# Reading a minibinder's interface with ZMO1353

An aspartate sits among leucines and alanines on a helix of the target, the UPF0303 protein ZMO1353 from Zymomonas mobilis subsp. mobilis. What should a 74-residue minibinder offer such a surface? All binding outcomes and structures here come from computation, and none from measurement.

Target: MGNLQQLALDADIAAVKQQEKLLRLPEFNEDIAWQLGSYIRQIAVQKNYPIAITVARFNQPLFYCAMPNSSPDNKNWLRRKAATVAHYYTSSYAVGLKLKKKGVTTLSGYGLDDKDYATHGGAFPITVEKAGIVGYIAVSGLDQRDDHALVVQALAVHLGLPAEKTALEYLTQDSLGKARLDETIV

Starting binder, the first running best: MSPEELREALRRVFESMYGPSEEDFEVFLRYIREGPAGLSFEEQVELVTEVASSDPDDRPDVLFAFLNRHRRRQ

Predicted structure:
């Protein structure tokens, strides 16, 4: 891989750390889960995204929605991405980025089976100020970086944060070339 | 510090993280100067000082933490 791809990888790693620092809710309940999930659904309708959406406490689903042209396999991806959040207390995208920096693609070397854990972007921890990490918000059906960006956008909008505070950067061919970190849609 | 001295200090820091490449270094310079942070000359001096004083393994984290602190408000 070229030096620019490493730079782009490092940029996303840092952006995700900033997202996790800023995207903390003052409270989380069933109504907030509905608001977060419904926001993503509205975007999915407008953009014709074939995604599945969930918002949950670790032991209690609070919102689930499947859009037209999504697949049953999306539910399996949501579960596996969420398991990664529950194990590492960080987004599934962040875990995948760190593995990519080490030159590996799965958690099998750490004793975690691919059938149960996914390190693709799209699941993000729900962190409540004064209570810690209590659940997750997750999307499956786009490229993994876009799945991740969508859940981040939903949290930022809910908190009233400017999008630029938490957005991933697209490193353009004019500045860093067209380095893509994403895999295929999962 | 002169512009030339700053450029060479930034080159040393870049190469310590990503290896020698003039083409990639030029892209890096454009990114820090014209990207979301848009660092001024003085901010670039601060950046290079902070990154150069850190452990080599931590330098990418220090670099992007600095850039994130300096993102322009809109």
């Amino acid at each position: 891989m070229g030096n620019l791809q490493q730079l782009a990888l490092d940029a996303d790693i840092a952006a995700v750390k900033q997202q996790e620092k800023l995207l903390r809710l003052p409270e989380f309940n069933e109504d907030i889960a509905w608001q977060l999930g419904s926001y993503i659904r509205q975007i999915a309708v407008q953009k014709n995204y074939p995604i599945a959406i969930t918002v949950a406490r670790f032991n209690q689903p609070l919102f689930y929605c499947a859009m037209p042209n999504s697949s049953p396999d999306n539910k399996n991806w949501l579960r596996r991405k969420a398991a990664t959040v529950a194990h590492y207390y960080t987004s599934s995208y962040a875990v995948g980025l760190k593995l990519k920096k080490k030159g590996v693609t799965t958690l099998s070397g750490y004793g975690l089976d691919d059938k149960d854990y996914a390190t693709h972007g799209g699941a993000f921890p729900i962190t409540v100020e004064k209570a810690g990490i209590v659940g997750y918000i997750a999307v499956s059906g786009l490229d993994q970086r876009d799945d991740h960006a969508l859940v981040v956008q939903a949290l930022a909008v809910h908190l009233g944060l400017p999008a630029e505070k938490t957005a991933l950067e697209y490193l353009t061919q004019d500045s860093l070339g067209k380095a893509r970190l994403d895999e295929t849609i999962v | 510090m002169s512009p030339e001295e700053l450029r060479e200090a930034l080159r040393r820091v870049f190469e310590s993280m990503y290896g020698p490449s003039e083409e990639d270094f030029e892209v890096f310079l454009r990114y820090i100067r014209e990207g979301p942070a848009g660092l001024s000359f003085e901010e670039q001096v601060e950046l290079v000082t902070e990154v150069a004083s850190s452990d080599p393994d931590d330098r990418p984290d220090v670099l992007f933490a600095f850039l994130n602190r300096h993102r322009r408000r809109q």

## Step 1: p.Tyr31Leu + p.Phe64Ile + p.Asn68Trp

Binder Tyr31 touches target Leu171 and Leu176; binder Phe64 covers target Leu7, Asp10, Ala11 and Ala14; binder Asn68 grazes target Ala14, Ala15 and Gln18. What if two aromatics go and another arrives?

Prediction: The design ranks about level, so the start stays. In a shifted pose, Leu31 meets target Leu7 and Leu176, Ile64 loses target Leu7, and Trp68 reaches target Ala15, Gln18 and Leu171. Gains and losses may cancel.

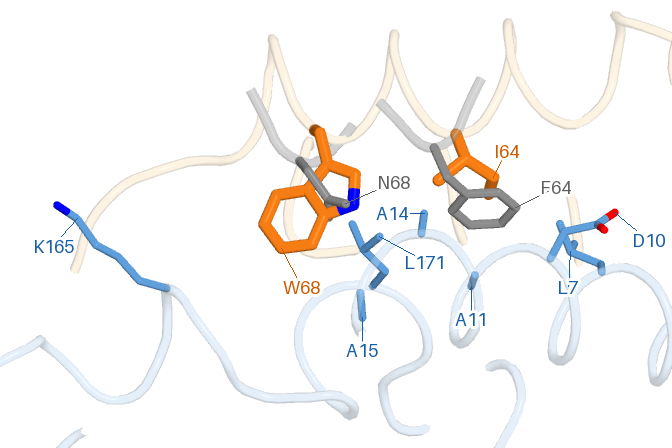
p.Phe64Ile + p.Asn68Trp near target Leu7, Ala11 and Ala15, with old side chains gray, new ones orange and target residues blue. These views use one predicted model apiece and draw its polar contacts as dashes; the description keeps to bonds found in a majority of the models.

## Step 2: p.Val27Arg

Val27, in the binder's second helix, rests against target Leu4. How does a long, charged replacement fare?

Prediction: It probably ranks worse and is dropped. Arg27 keeps that contact, touches target Ile185 and hydrogen-bonds to target Thr184's backbone. The pose shifts, however, and lost contacts, including binder Tyr31 with target Leu171, may outweigh these gains.

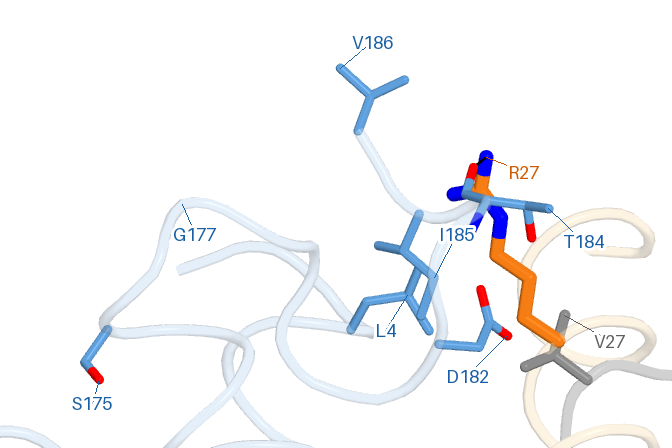
p.Val27Arg near target Leu4, Thr184 and Ile185.

## Step 3: p.Gln74Asn

The binder's terminal Gln74 only brushes target Glu164. Does a shorter amide matter?

Prediction: The ranking hardly moves, and Gln74 stays. Asn74 hydrogen-bonds to that glutamate, but competition from water may make this bond worth little.

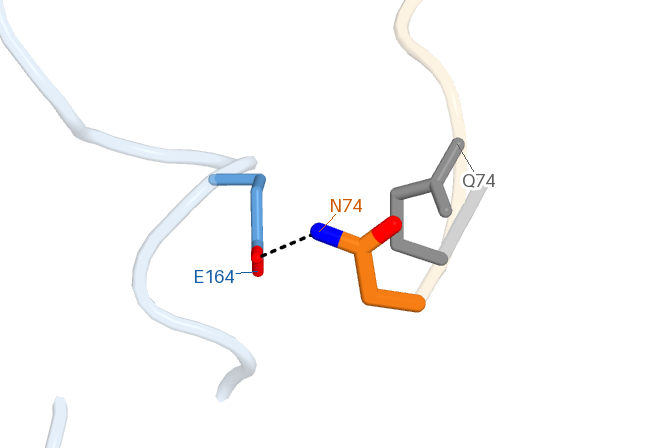
p.Gln74Asn beside target Glu164.

## Step 4: p.Pro20Tyr

Pro20, in a binder loop, scarcely reaches target Asn3. What does tyrosine do here?

Prediction: It scores about even with the running best and is left behind. Tyr20 is likewise marginal to the interface, apparently giving its ring little to pack against.

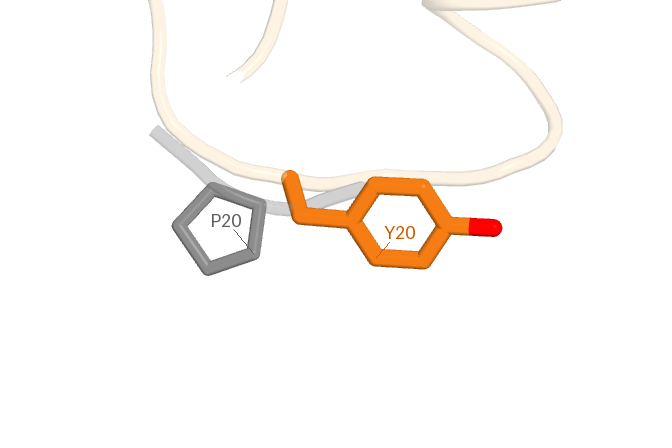
p.Pro20Tyr, with no target residue near enough to draw.

## Step 5: p.Asp24Phe + p.Val27Arg + p.Phe64Ser

Binder Asp24 hydrogen-bonds to target Asn3 and, like binder Val27, touches target Leu4. Binder Phe64 covers the patch around target Ala11. What if all three change character?

Prediction: The design scores far below the running best and is discarded. No reliable pose emerges. Losing a hydrogen bond and hydrophobic packing is a plausible cause, though no single mutation can be blamed.

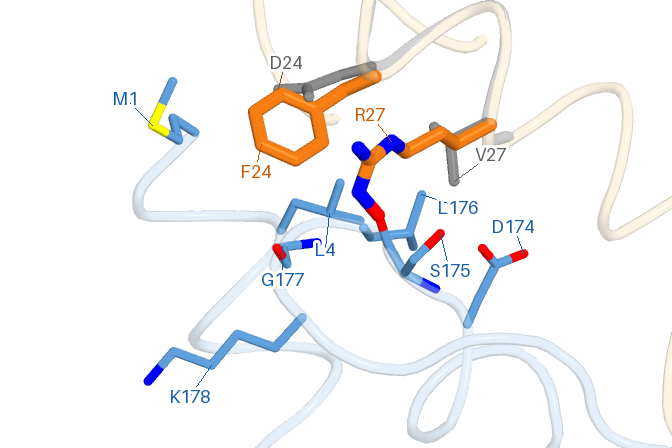
p.Asp24Phe + p.Val27Arg near target Leu4 and Leu176, with the old binder laid onto the new pose.

## Step 6: p.Pro60Ala + p.Asp61Glu + p.Asn68Phe

Along the binder's fourth helix, Pro60 touches target Asp10, Asp61 forms a salt bridge with target Lys17, and Asn68 skims target Ala14, Ala15 and Gln18. What comes of changing them together?

Prediction: This ranks better and becomes the running best. Ala60 and Glu61 preserve the old contacts, while Phe68 lies against target Ala15 and Gln18. The ring may help by covering nonpolar surface, but this step cannot separate the mutations.

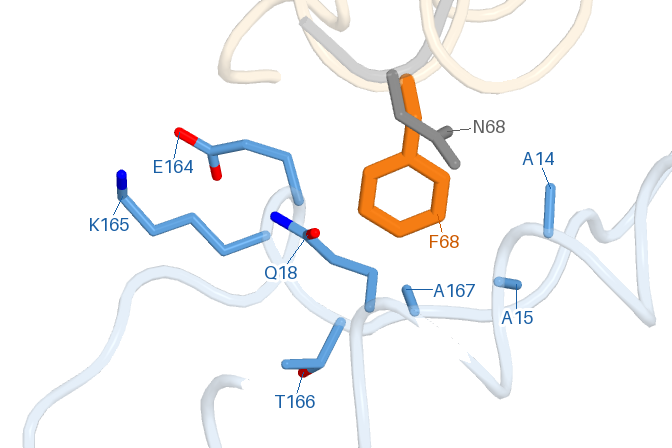
p.Asn68Phe near target Ala15, Gln18 and Thr166.

## Step 7: p.Phe68Asn

Binder Phe68 now leans on target Ala15 and Gln18. What if it alone reverts?

Prediction: The reversion ranks worse, so Phe68 stays. Asn68 makes only glancing contact and the pose shifts, suggesting that the small polar amide cannot replace the ring's packing.

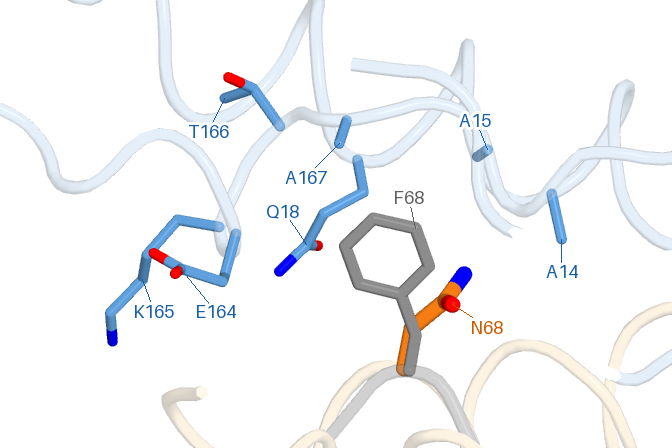
p.Phe68Asn near target Ala14, Ala15 and Gln18.

## Step 8: p.Ser16Thr + p.Glu50Leu + p.Ala65Ser

Binder Ser16, Glu50 and Ala65, in the first, third and fourth helices, have no consistent target contact. Do they matter?

Prediction: The trio scores slightly above the running best and is carried forward. The replacements also lack steady target partners, so contacts do not explain the gain.

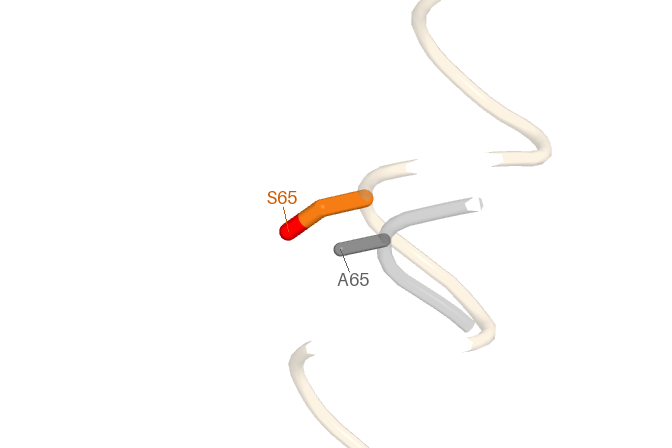
p.Ala65Ser, with no target residue close enough to show.

## Step 9: p.Glu61Asp

Binder Glu61 pairs with target Lys17. What happens with one methylene less?

Prediction: The two designs rank about equally, and Glu61 remains. Asp61 keeps the salt bridge, so either length seems to serve.

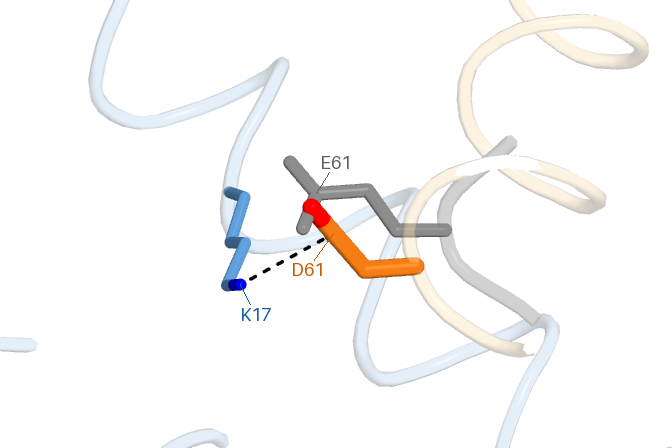
p.Glu61Asp beside target Lys17.

## Step 10: p.Arg30Glu + p.Tyr31Phe + p.Arg69Glu

Binder Tyr31 hydrogen-bonds to target Glu169 and touches target Leu171, while binder Arg30 and Arg69 lack steady target partners. What follows from removing a hydroxyl and reversing two charges?

Prediction: Roughly a tie, and the running best stands. Phe31 contacts target Glu169, Tyr170 and Leu171, Glu30 hydrogen-bonds to target Gln173, and Glu69 stays unengaged. New hydrogen bonds may offset those lost at binder positions 24 and 31.

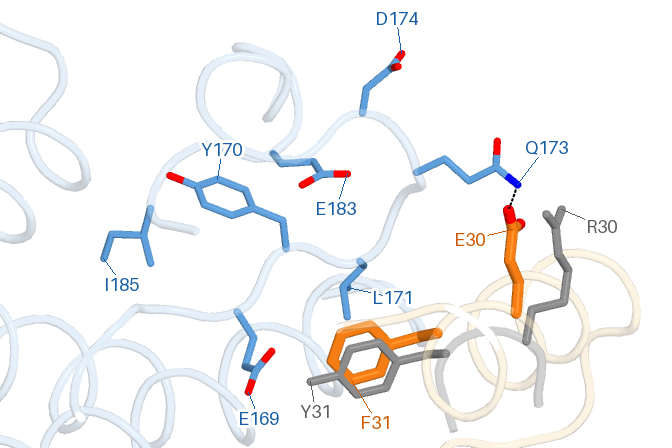
p.Arg30Glu + p.Tyr31Phe near target Glu169, Leu171 and Gln173.

## Step 11: p.Tyr18Phe + p.Val27Arg + p.Tyr31Phe

Tyr18, in the binder's first helix, lies along target Asn3, Gln6 and Leu7 and hydrogen-bonds to target Asp10, our opening aspartate. Binder Val27 meets target Leu4, and binder Tyr31 bonds to target Glu169. What if both hydroxyls go as arginine arrives?

Prediction: The combination ranks far worse and is set aside, with no trustworthy pose. Phenylalanine cannot donate Tyr18's hydrogen bond to the aspartate, which may matter, but Arg27 is already suspect from step 2.

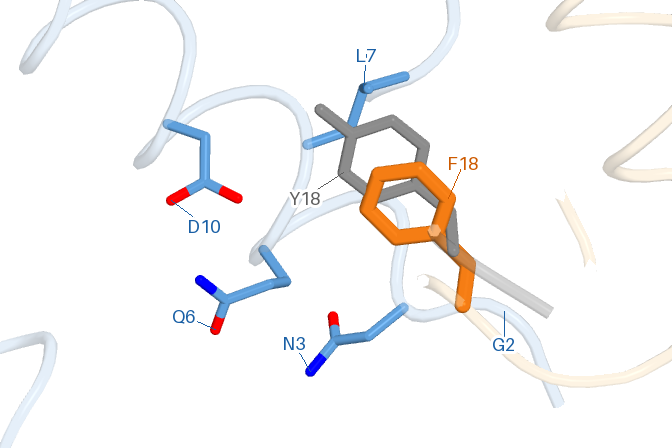
p.Tyr18Phe near target Asn3, Leu7 and Asp10.

## Step 12: p.Ser21Asn

Binder loop residue Ser21 just grazes target Asn3. Does an amide change anything?

Prediction: It scores above the running best and takes its place. Asn21 still hardly touches the target, but the pose shifts and binder Phe68 gains target Thr166, so the benefit may be indirect.

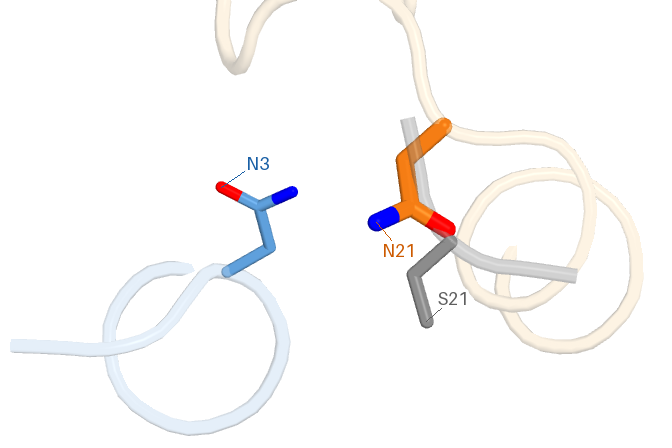
p.Ser21Asn beside target Asn3.

## Step 13: p.Tyr18His + p.Val62Ala + p.Phe68Glu

Binder Tyr18 bonds to target Asp10, binder Val62 has no steady target contact, and binder Phe68 spans target Ala15, Gln18, Lys165 and Thr166. How do histidine, alanine and glutamate compare?

Prediction: They score far below the running best and are not kept. No dependable pose results. Charge on a partly nonpolar patch and a shorter ring at position 18 could both hurt, but neither is tested alone.

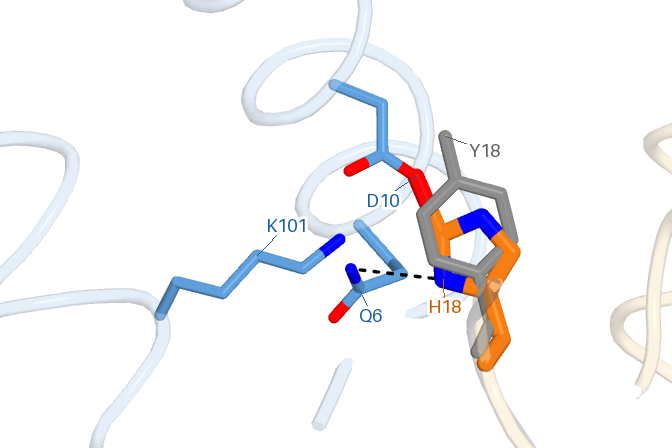
p.Tyr18His near target Gln6, Asp10 and Lys101, with the old binder overlaid on the new pose.

## Step 14: p.Leu10Tyr

Leu10, in the binder's first helix, makes no lasting target contact. What does an aromatic do there?

Prediction: The design ranks better and becomes the running best. Tyr10 also stays off the interface, but the pose shifts and binder Arg71 engages target Glu164 and Glu169. Altered packing within the binder may be responsible.

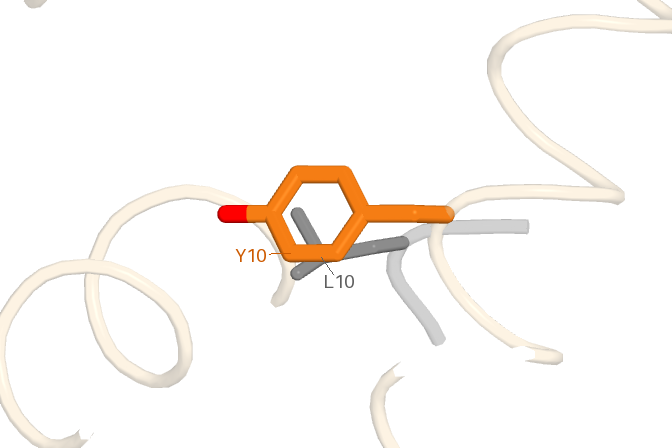
p.Leu10Tyr, with no target residue within drawing distance.

## Step 15: p.Ala60Pro + p.Glu61Asp + p.Phe68Asn

Binder Ala60 touches target Asp10, binder Glu61 pairs with target Lys17, and binder Phe68 covers target Ala15, Gln18, Lys165 and Thr166. What if the original residues return?

Prediction: The design ranks far worse, and the running best holds. Pro60 and Asp61 keep their partners. In a shifted pose, Asn68 touches target Gln18 and hydrogen-bonds to target Ala14's backbone but loses the ring's other contacts. Step 7 suggests that this loss contributes.

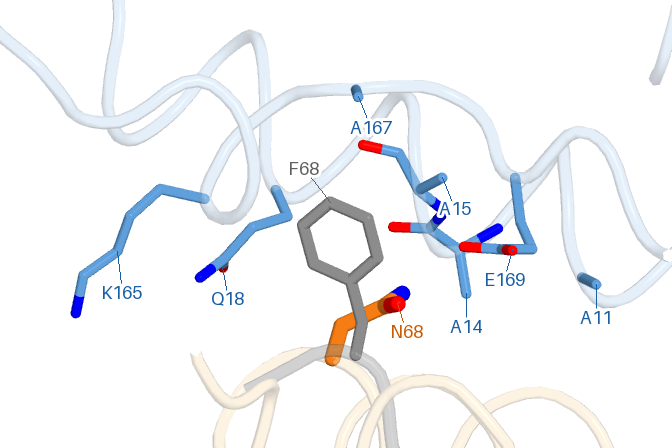
p.Phe68Asn near target Ala14, Gln18 and Lys165.

## What does this target want?

The overall best, from step 14, carries p.Leu10Tyr + p.Ser16Thr + p.Ser21Asn + p.Glu50Leu + p.Pro60Ala + p.Asp61Glu + p.Ala65Ser + p.Asn68Phe. It ranks far better than the start, and its interface is predicted with moderate confidence.

Final binder: MSPEELREAYRRVFETMYGPNEEDFEVFLRYIREGPAGLSFEEQVELVTLVASSDPDDRAEVLFSFLFRHRRRQ

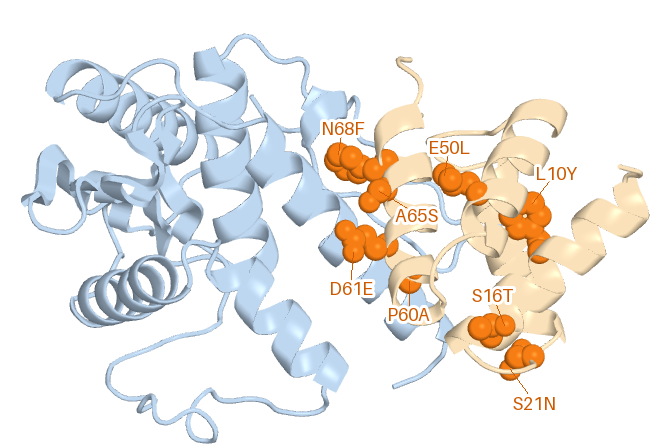
The final complex, with the target pale blue, the binder pale orange and side chains that differ from the start as orange spheres.

The predictions most clearly favor phenylalanine over asparagine at binder position 68, against target Ala15, Gln18, Lys165 and Thr166. Either acidic residue at binder position 61 suits target Lys17. Binder Tyr10 and Asn21 are also favored, apparently indirectly.

Less directly, they support hydrophobic binder Val27, Phe28 and Phe64 over target Leu4, Leu7 and Ala11, with hydrogen bonds from binder Tyr18 to target Asp10 and between binder Asp24 and target Asn3. Binder Tyr31 and Arg71 meet the target loop around Glu169, although position 31 seems tolerant.

The predictions probably disfavor arginine at binder position 27, and they strongly disfavor the tested combinations that replace Tyr18 or put polar side chains at binder positions 64 or 68.